# Swapping residues on a minibinder against a TNase-like domain

Target, a TNase-like domain-containing protein from Rhodobacterales: MRRKVDEPRGSDPARTILQTSGKTTTPERTYDAPSTFDAQTAESLNEPRVLTGAAYITDGDTITIQKTQIRLFGIDAPELNHPYGSKAKWALHKLCKGQTVRAVVIDEDDHGRTVAHCYLPDGRDLSAEMVRQGLAIDWPKFSGGKYRQMETPDARKKLFLADARQKGRMHVWEKFEARQRER

Starting minibinder, 69 residues: QRRLTEADAEEMLRMYERGATPEQIANAFRDRIQTEEQLELLLDAFSGDFTRETRRAMLGDALRELPDQ

In silico complex, binder last:
């Protein structure tokens, strides 16, 4: 039985890392057709799938290339309607404006959400650039700590709702929403 | 002030589907484009290989001016 990841968020369910029904993915090793690795599959078993093109930026950690929505590997950016959410979105847009983005797919979840290392033509990793700008934080559960040392000193203070989400601190959301109502 | 509306976004998509260039679309709505960023977003919506749904989302971004935070 698969259930939604317990994440306190306002996003649509489709965003979730649901361990959906792994129904009938039986790429059984018993059929040894001389198939190359399926490059369009997550890299766990096959050659990596690469998507290249102009990127539409949904928010600070989510882009679309060639009709595929892609989550940037290993980082957490603020929700679009939270503090720094718009800044994060538009910073990522500025990085990608006029650029061909190369996404090396790492994983695809049961909801069709693709996770990728995303690169600019000069080789810069988009996840790293967002973290270096103080507009995303490392998500060690997924990155293994890859971006932690790149964080700006004040990133977790500025991006306190993303930090709180990683730590399961829902009271921080509620305090933020109370402050929004007073404004 | 005149602002881009949801109806404008739908008309832009129809113009594009009928063969209008991104420049022709931008010119048709020039009096409602208030910033260079809006213009860039509009042009981007019609310059990539995106679905109609994605183009609509991109135009939605152009409708929303990025507020100063």
């Amino acid at each position: 039985m698969r259930r939604k990841v317990d994440e306190p968020r306002g996003s649509d369910p489709a965003r979730t890392i649901l361990q959906t029904s792994g129904k009938t993915t039986t790429p059984e090793r018993t059929y040894d057709a001389p198939s190359t690795f399926d490059a369009q599959t997550a890299e766990s078993l096959n050659e990596p799938r690469v998507l290249t093109g102009a990127a539409y930026i949904t928010d600070g950690d989510t882009i679309t290339i060639q009709k595929t929505q892609i989550r940037l590997f290993g980082i957490d950016a603020p929700e679009l309607n939270h503090p720094y959410g718009s800044k994060a979105k538009w910073a990522l847009h500025k990085l990608c404006k006029g650029q061909t983005v190369r996404a090396v797919v790492i994983d695809e979840d049961d909801h069709g959400r693709t996770v990728a290392h995303c690169y600019l033509p000069d080789g810069r990793d988009l996840s790293a650039e967002m973290v270096r700008q103080g507009l995303a934080i490392d998500w060690p559960k997924f990155s293994g700590g890859k971006y932690r040392q790149m964080e700006t000193p004040d990133a977790r203070k500025k991006l306190f709702l993303a930090d709180a989400r990683q730590k399961g601190r829902m009271h921080v959301w509620e305090k933020f929403e109370a402050r929004q109502r007073e404004r | 002030q005149r602002r881009l509306t949801e109806a404008d976004a739908e008309e832009m998509l129809r113009m594009y589907e009928r063969g209008a260039t991104p420049e022709q679309i931008a010119n048709a709505f020039r009096d409602r484009i208030q910033t260079e960023e809006q213009l860039e977003l509009l042009l981007d919506a019609f310059s990539g290989d995106f679905t109609r749904e994605t183009r609509r989302a991109m135009l939605g971004d152009a409708l929303r001016e990025l507020p100063d935070q």

The target site includes Tyr56 on a strand, a helix bearing Lys89, Trp90 and His93, and loop residues such as Ala54 and Lys97. The binder meets it with helices 3 and 4 and the loop between them. All structures and effects on binding here come from computational prediction, not from experiments.

## Step 1: L41R, A57S, R64T, Q69M

Predicted binding after L41R, A57S, R64T and Q69M is far worse than that of the starting design. Originally, binder Leu41 rests against target Trp90 and His93, and binder Ala57 against target Tyr56; the other two positions make no steady contact. The variant has no reliable pose. Polar side chains may suit these ring-facing positions poorly.

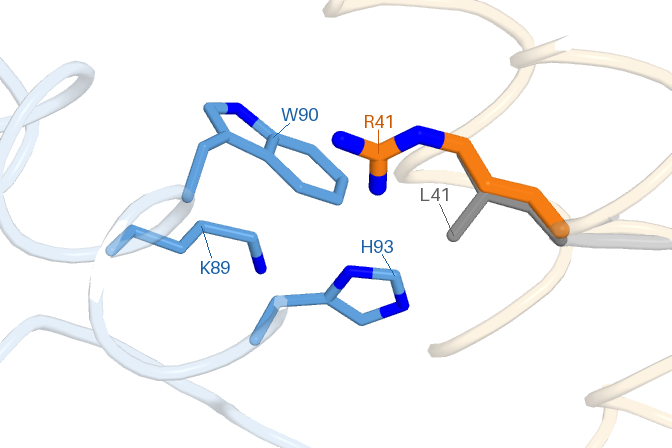
L41R overlaid on the earlier pose near target Lys89, Trp90 and His93, with the old side chain gray, the new one orange and target residues blue. These views use one predicted model apiece and draw its polar contacts as dashes; only those that persist from model to model count as bonds in the text.

## Step 2: F50V, A57M, D61P

My guess from the modelling is that F50V, A57M and D61P greatly weaken binding. Binder Phe50 normally covers target Ala54 and Tyr56, while binder Asp61 hydrogen-bonds to target Tyr56 and forms a salt bridge with Lys89. The variant cannot be placed with confidence. Proline offers neither polar interaction and could also distort helix 4.

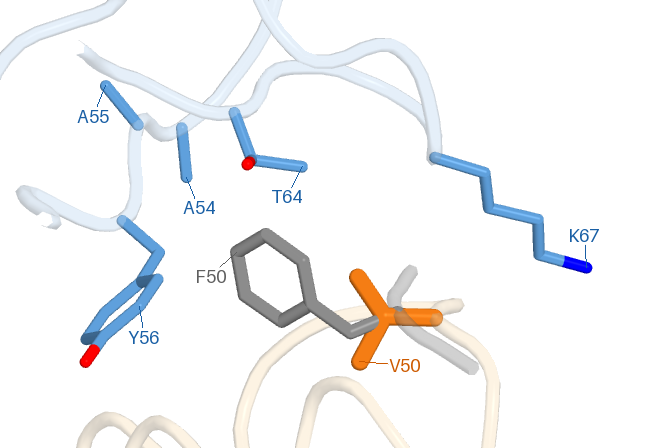
F50V overlaid on the earlier pose near target Ala54, Ala55 and Tyr56.

## Step 3: D44Q, D49W

The D44Q and D49W swaps seem to hurt predicted binding badly. In the starting design, binder Asp44 only grazes target His93, and binder Asp49 brushes target Gln66 and Lys67. No dependable pose emerges afterward, and such faint contacts do not explain the loss.

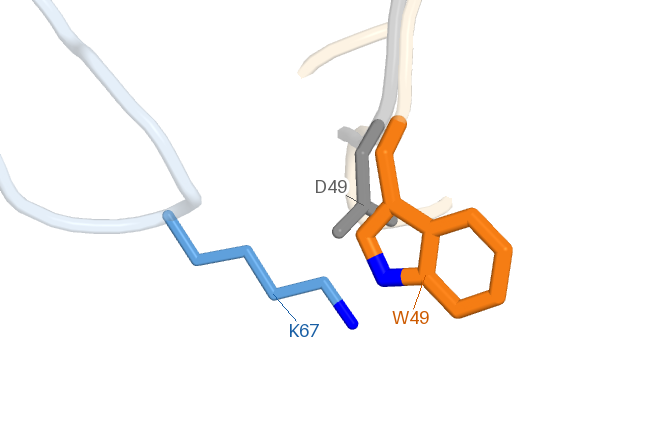
D49W overlaid on the earlier pose beside target Lys67.

## Step 4: E37N, A57I, M58L, D61Y

After E37N, A57I, M58L and D61Y, the binder is expected to hold on far more loosely than the starting design does. Binder Glu37 hardly reaches target Trp90, but binder Ala57, Met58 and Asp61 all press against target Tyr56. The new pose is uncertain. Reshaping this cradle while removing the charge that pairs with target Lys89 is a plausible cause.

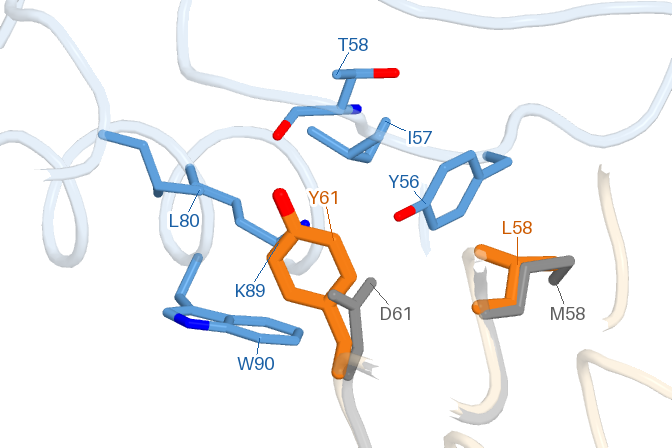
D61Y and M58L overlaid on the earlier pose near target Tyr56, Lys89 and Trp90.

## Step 5: R14E, L43R, D44E, P67Y

Computed binding after R14E, L43R, D44E and P67Y is better than that of the starting design. Binder Glu44, one carbon longer than aspartate, turns a glancing contact with target His93 into packing and a hydrogen bond. Binder Tyr67 lies against target Trp90, where proline had no steady contact. Binder positions 14 and 43 stay off the interface. Either new contact could contribute, and all four swaps carry forward as the current lead.

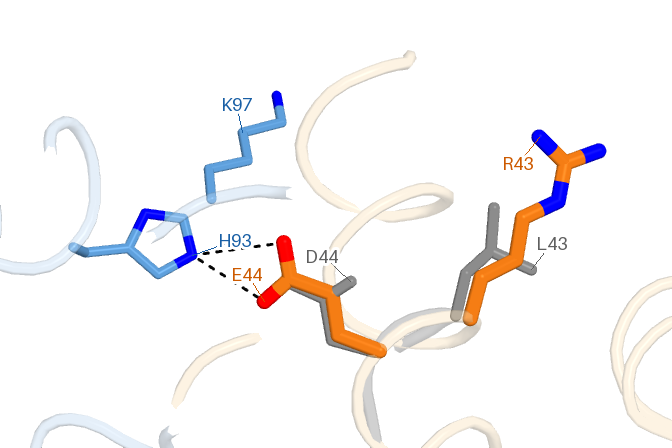
D44E and L43R with target His93 and Lys97.

## Step 6: F50L, T54I, D61S, D68S

Going by the prediction, my guess is that F50L, T54I, D61S and D68S weaken binding sharply. The current lead's Phe50 spans target Ala54, Ala55 and Tyr56, its Thr54 also meets that tyrosine, and its Asp68 skims target Ser86. The variant's placement is unresolved. Leucine offers less surface than phenylalanine, and serine cannot keep binder Asp61's salt bridge, so both may matter.

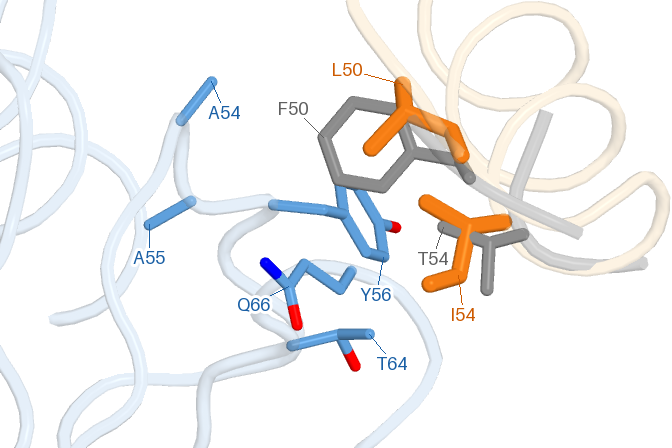
F50L and T54I overlaid on the earlier pose near target Ala54, Ala55 and Tyr56.

## Step 7: A57I, Y67L

The A57I and Y67L swaps seem to hurt modelled binding severely. Binder Ile57 still touches target Tyr56, as alanine did, while binder Leu67 loses the tyrosine's contact with target Trp90. A bulkier, branched residue may fit helix 4 poorly here, but this step cannot separate the two swaps.

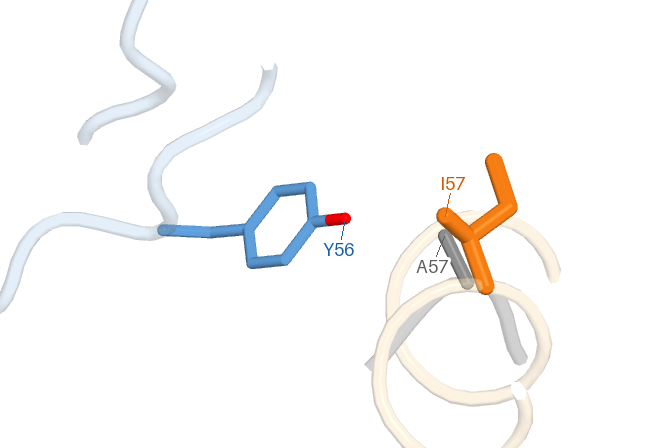
A57I beside target Tyr56.

## Step 8: L41H, E44N, M58K, Y67H

After L41H, E44N, M58K and Y67H, the binder is predicted to grip far more loosely than the current lead does. The lead's Leu41 and Tyr67 contact target Trp90, its Glu44 bonds to target His93, and its Met58 leans on target Tyr56. No convincing pose remains, perhaps because the surface facing these rings becomes too polar.

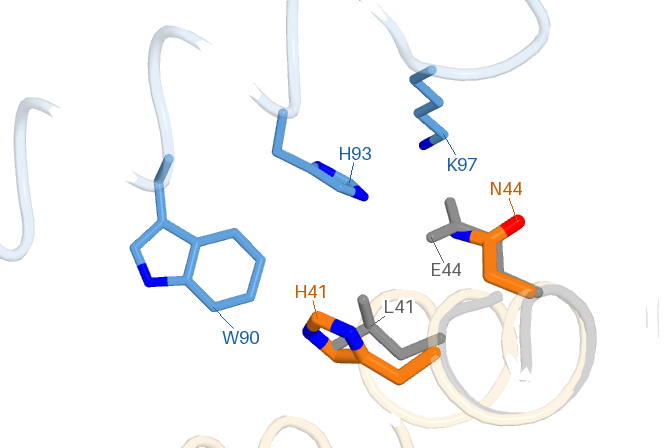
E44N and L41H overlaid on the earlier pose near target Trp90, His93 and Lys97.

## Step 9: E44V, T54A, Y67Q

Expected binding after E44V, T54A and Y67Q is much worse than that of the current lead. The replaced residues meet target His93, Tyr56 and Trp90, respectively, and the new contacts cannot be assigned reliably. Valine's side chain cannot hydrogen-bond to histidine, which may be part of the cost.

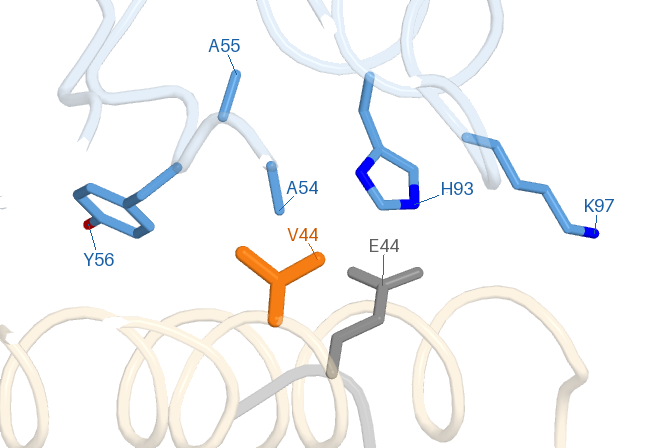
E44V with target residues including His93 and Lys97.

## Step 10: E40N, L41A, F50D, M58Q

I read the prediction as saying that E40N, L41A, F50D and M58Q greatly weaken binding. Binder Glu40 had paired with target Lys97, while binder Leu41, Phe50 and Met58 supplied hydrophobic packing around target Trp90 and Tyr56. The variant finds no clear pose, plausibly because charge pairing and nonpolar surface go together.

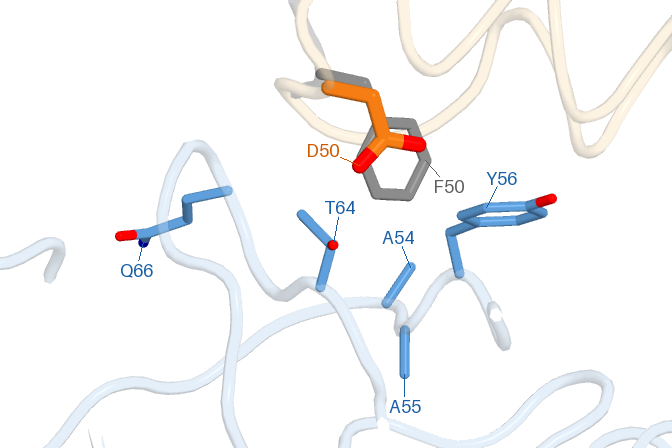
F50D overlaid on the earlier pose near target Ala54, Ala55 and Tyr56.

## Step 11: E44V, T54H, D61A, D68Q

The E44V, T54H, D61A and D68Q swaps seem to do predicted binding great harm. The lead's Glu44 and Asp61 make polar contacts with target His93, Tyr56 and Lys89 that valine and alanine cannot reproduce. Without a trustworthy pose, that explanation is an inference, and the other swaps may contribute.

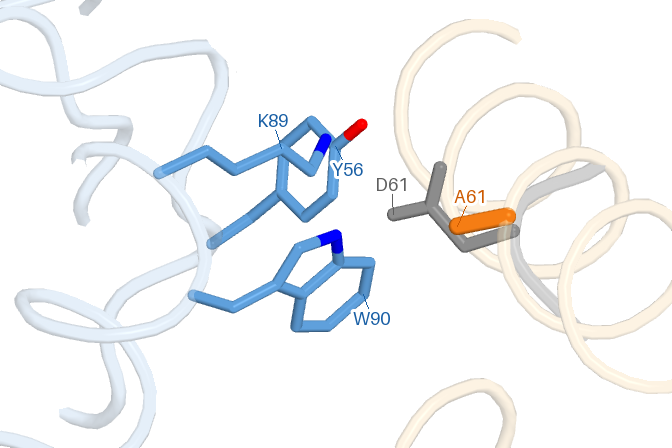
D61A overlaid on the earlier pose near target Tyr56, Lys89 and Trp90.

## Step 12: E36P, E44D, T54N

After E36P, E44D and T54N, the binder is modelled as holding on more tightly than the current lead does. Binder Asp44 keeps the hydrogen bond to target His93 and adds a salt bridge to Lys97. Binder Asn54 stays against target Tyr56 and gains a hydrogen bond to the target's Gln66 backbone. Binder position 36 makes no steady contact either way.

The pose also shifts. Binder Glu37 and Glu40 settle against target Trp90, and binder Thr51 moves from target Lys67 to Gln66. Binder Phe50 leaves target Tyr56, and binder Asp61 leaves target Trp90. Since Asp44 made little contact in the starting binder, its new role probably depends on this shift. All three swaps carry forward.

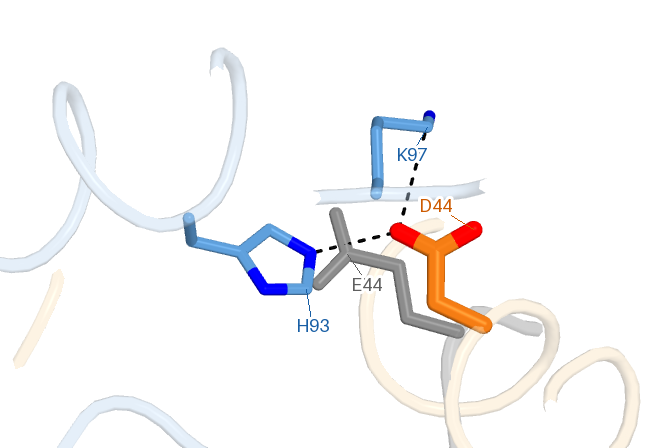
E44D near target His93 and Lys97, with the old binder overlaid on the new pose.

## Step 13: E53Y, D61E, Q69W

Predicted binding after E53Y, D61E and Q69W is far worse than that of the current lead. Beforehand, binder Glu53 just brushes target Lys67, and binder Gln69 rests on target Ser86. Afterward, the pose is doubtful. Glutamate keeps binder Asp61's charge but may be too long for target Tyr56 and Lys89, though the new aromatic residues could equally be responsible.

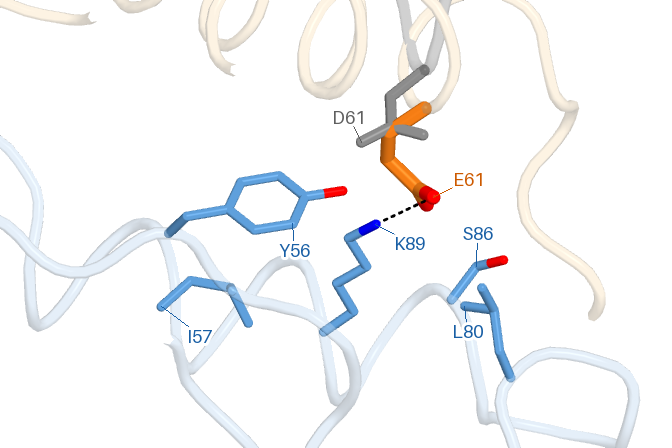
D61E with target Tyr56, Ser86 and Lys89.

## Step 14: E37Q, Y67P, Q69R

The E37Q, Y67P and Q69R swaps seem to do essentially nothing to computed binding. Binder positions 37 and 67 let go of target Trp90, and target Ser86 loses both its contact with binder position 69 and its hydrogen bond to the binder's Leu66 backbone. These contacts appear dispensable in this pose, which hints that A57I mattered more in step 7. The current lead stays.

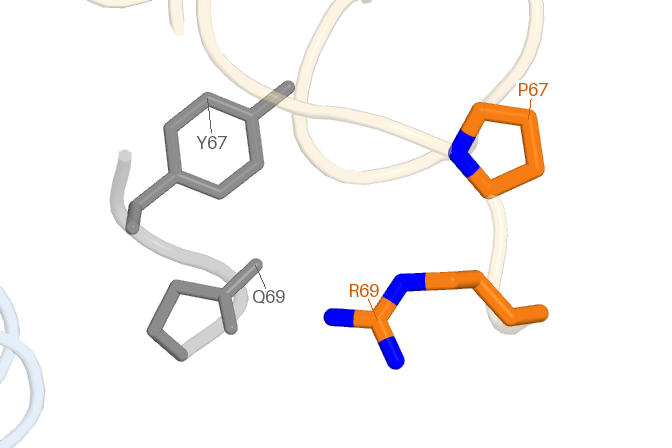
Y67P and Q69R, with the old binder overlaid on the new pose and no target residue near enough to draw.

## Step 15: L63V, E65Q

After L63V and E65Q, the binder is expected to hold the target more tightly than the current lead does. Neither position has a steady target contact before or after, so contacts do not explain the gain. Both swaps are kept.

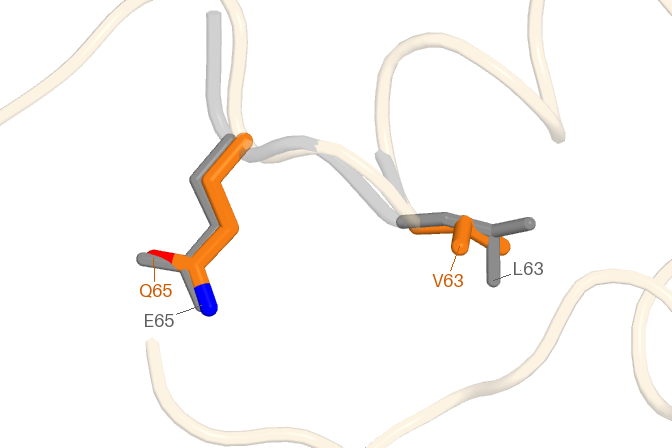
L63V and E65Q, with no target residue near enough to draw.

## What this target wants from a binder

The best design comes from step 15 and is predicted to bind far better than the start, with a confidently modelled interface. It carries R14E, E36P, L43R, T54N, L63V, E65Q and P67Y, with position 44 back at aspartate.

Final sequence: QRRLTEADAEEMLEMYERGATPEQIANAFRDRIQTPEQLELLRDAFSGDFTRENRRAMLGDAVRQLYDQ

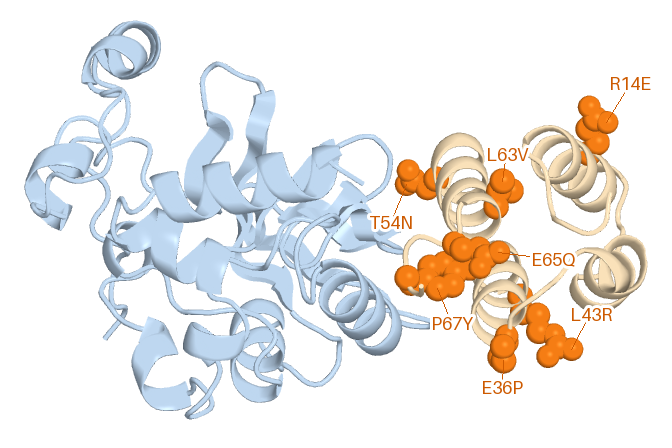
The final complex, with the target pale blue, the binder pale orange and side chains that differ from the start as orange spheres.

On binder helix 3, the predictions favor hydrophobic Leu41 against target Trp90 and His93, flanked by acids: Glu40 for target Lys94 and Lys97, and Asp44 for target His93 and Lys97. In the binder's loop, they favor aromatic Phe50 over target Ala54 and Ala55. On helix 4, they favor surrounding target Tyr56 with small Ala57, flexible nonpolar Met58 and two short polar residues: Asn54, which reaches the target's Gln66 backbone, and Asp61, which pairs with target Lys89. The binder's tail contacts look optional.

The predictions argue against replacing binder Asp61, removing the acid at 44, enlarging Ala57, shrinking Phe50, or putting polar residues at 41 and 58. Every step combines swaps, so these preferences are inferred from recurring patterns rather than isolated effects.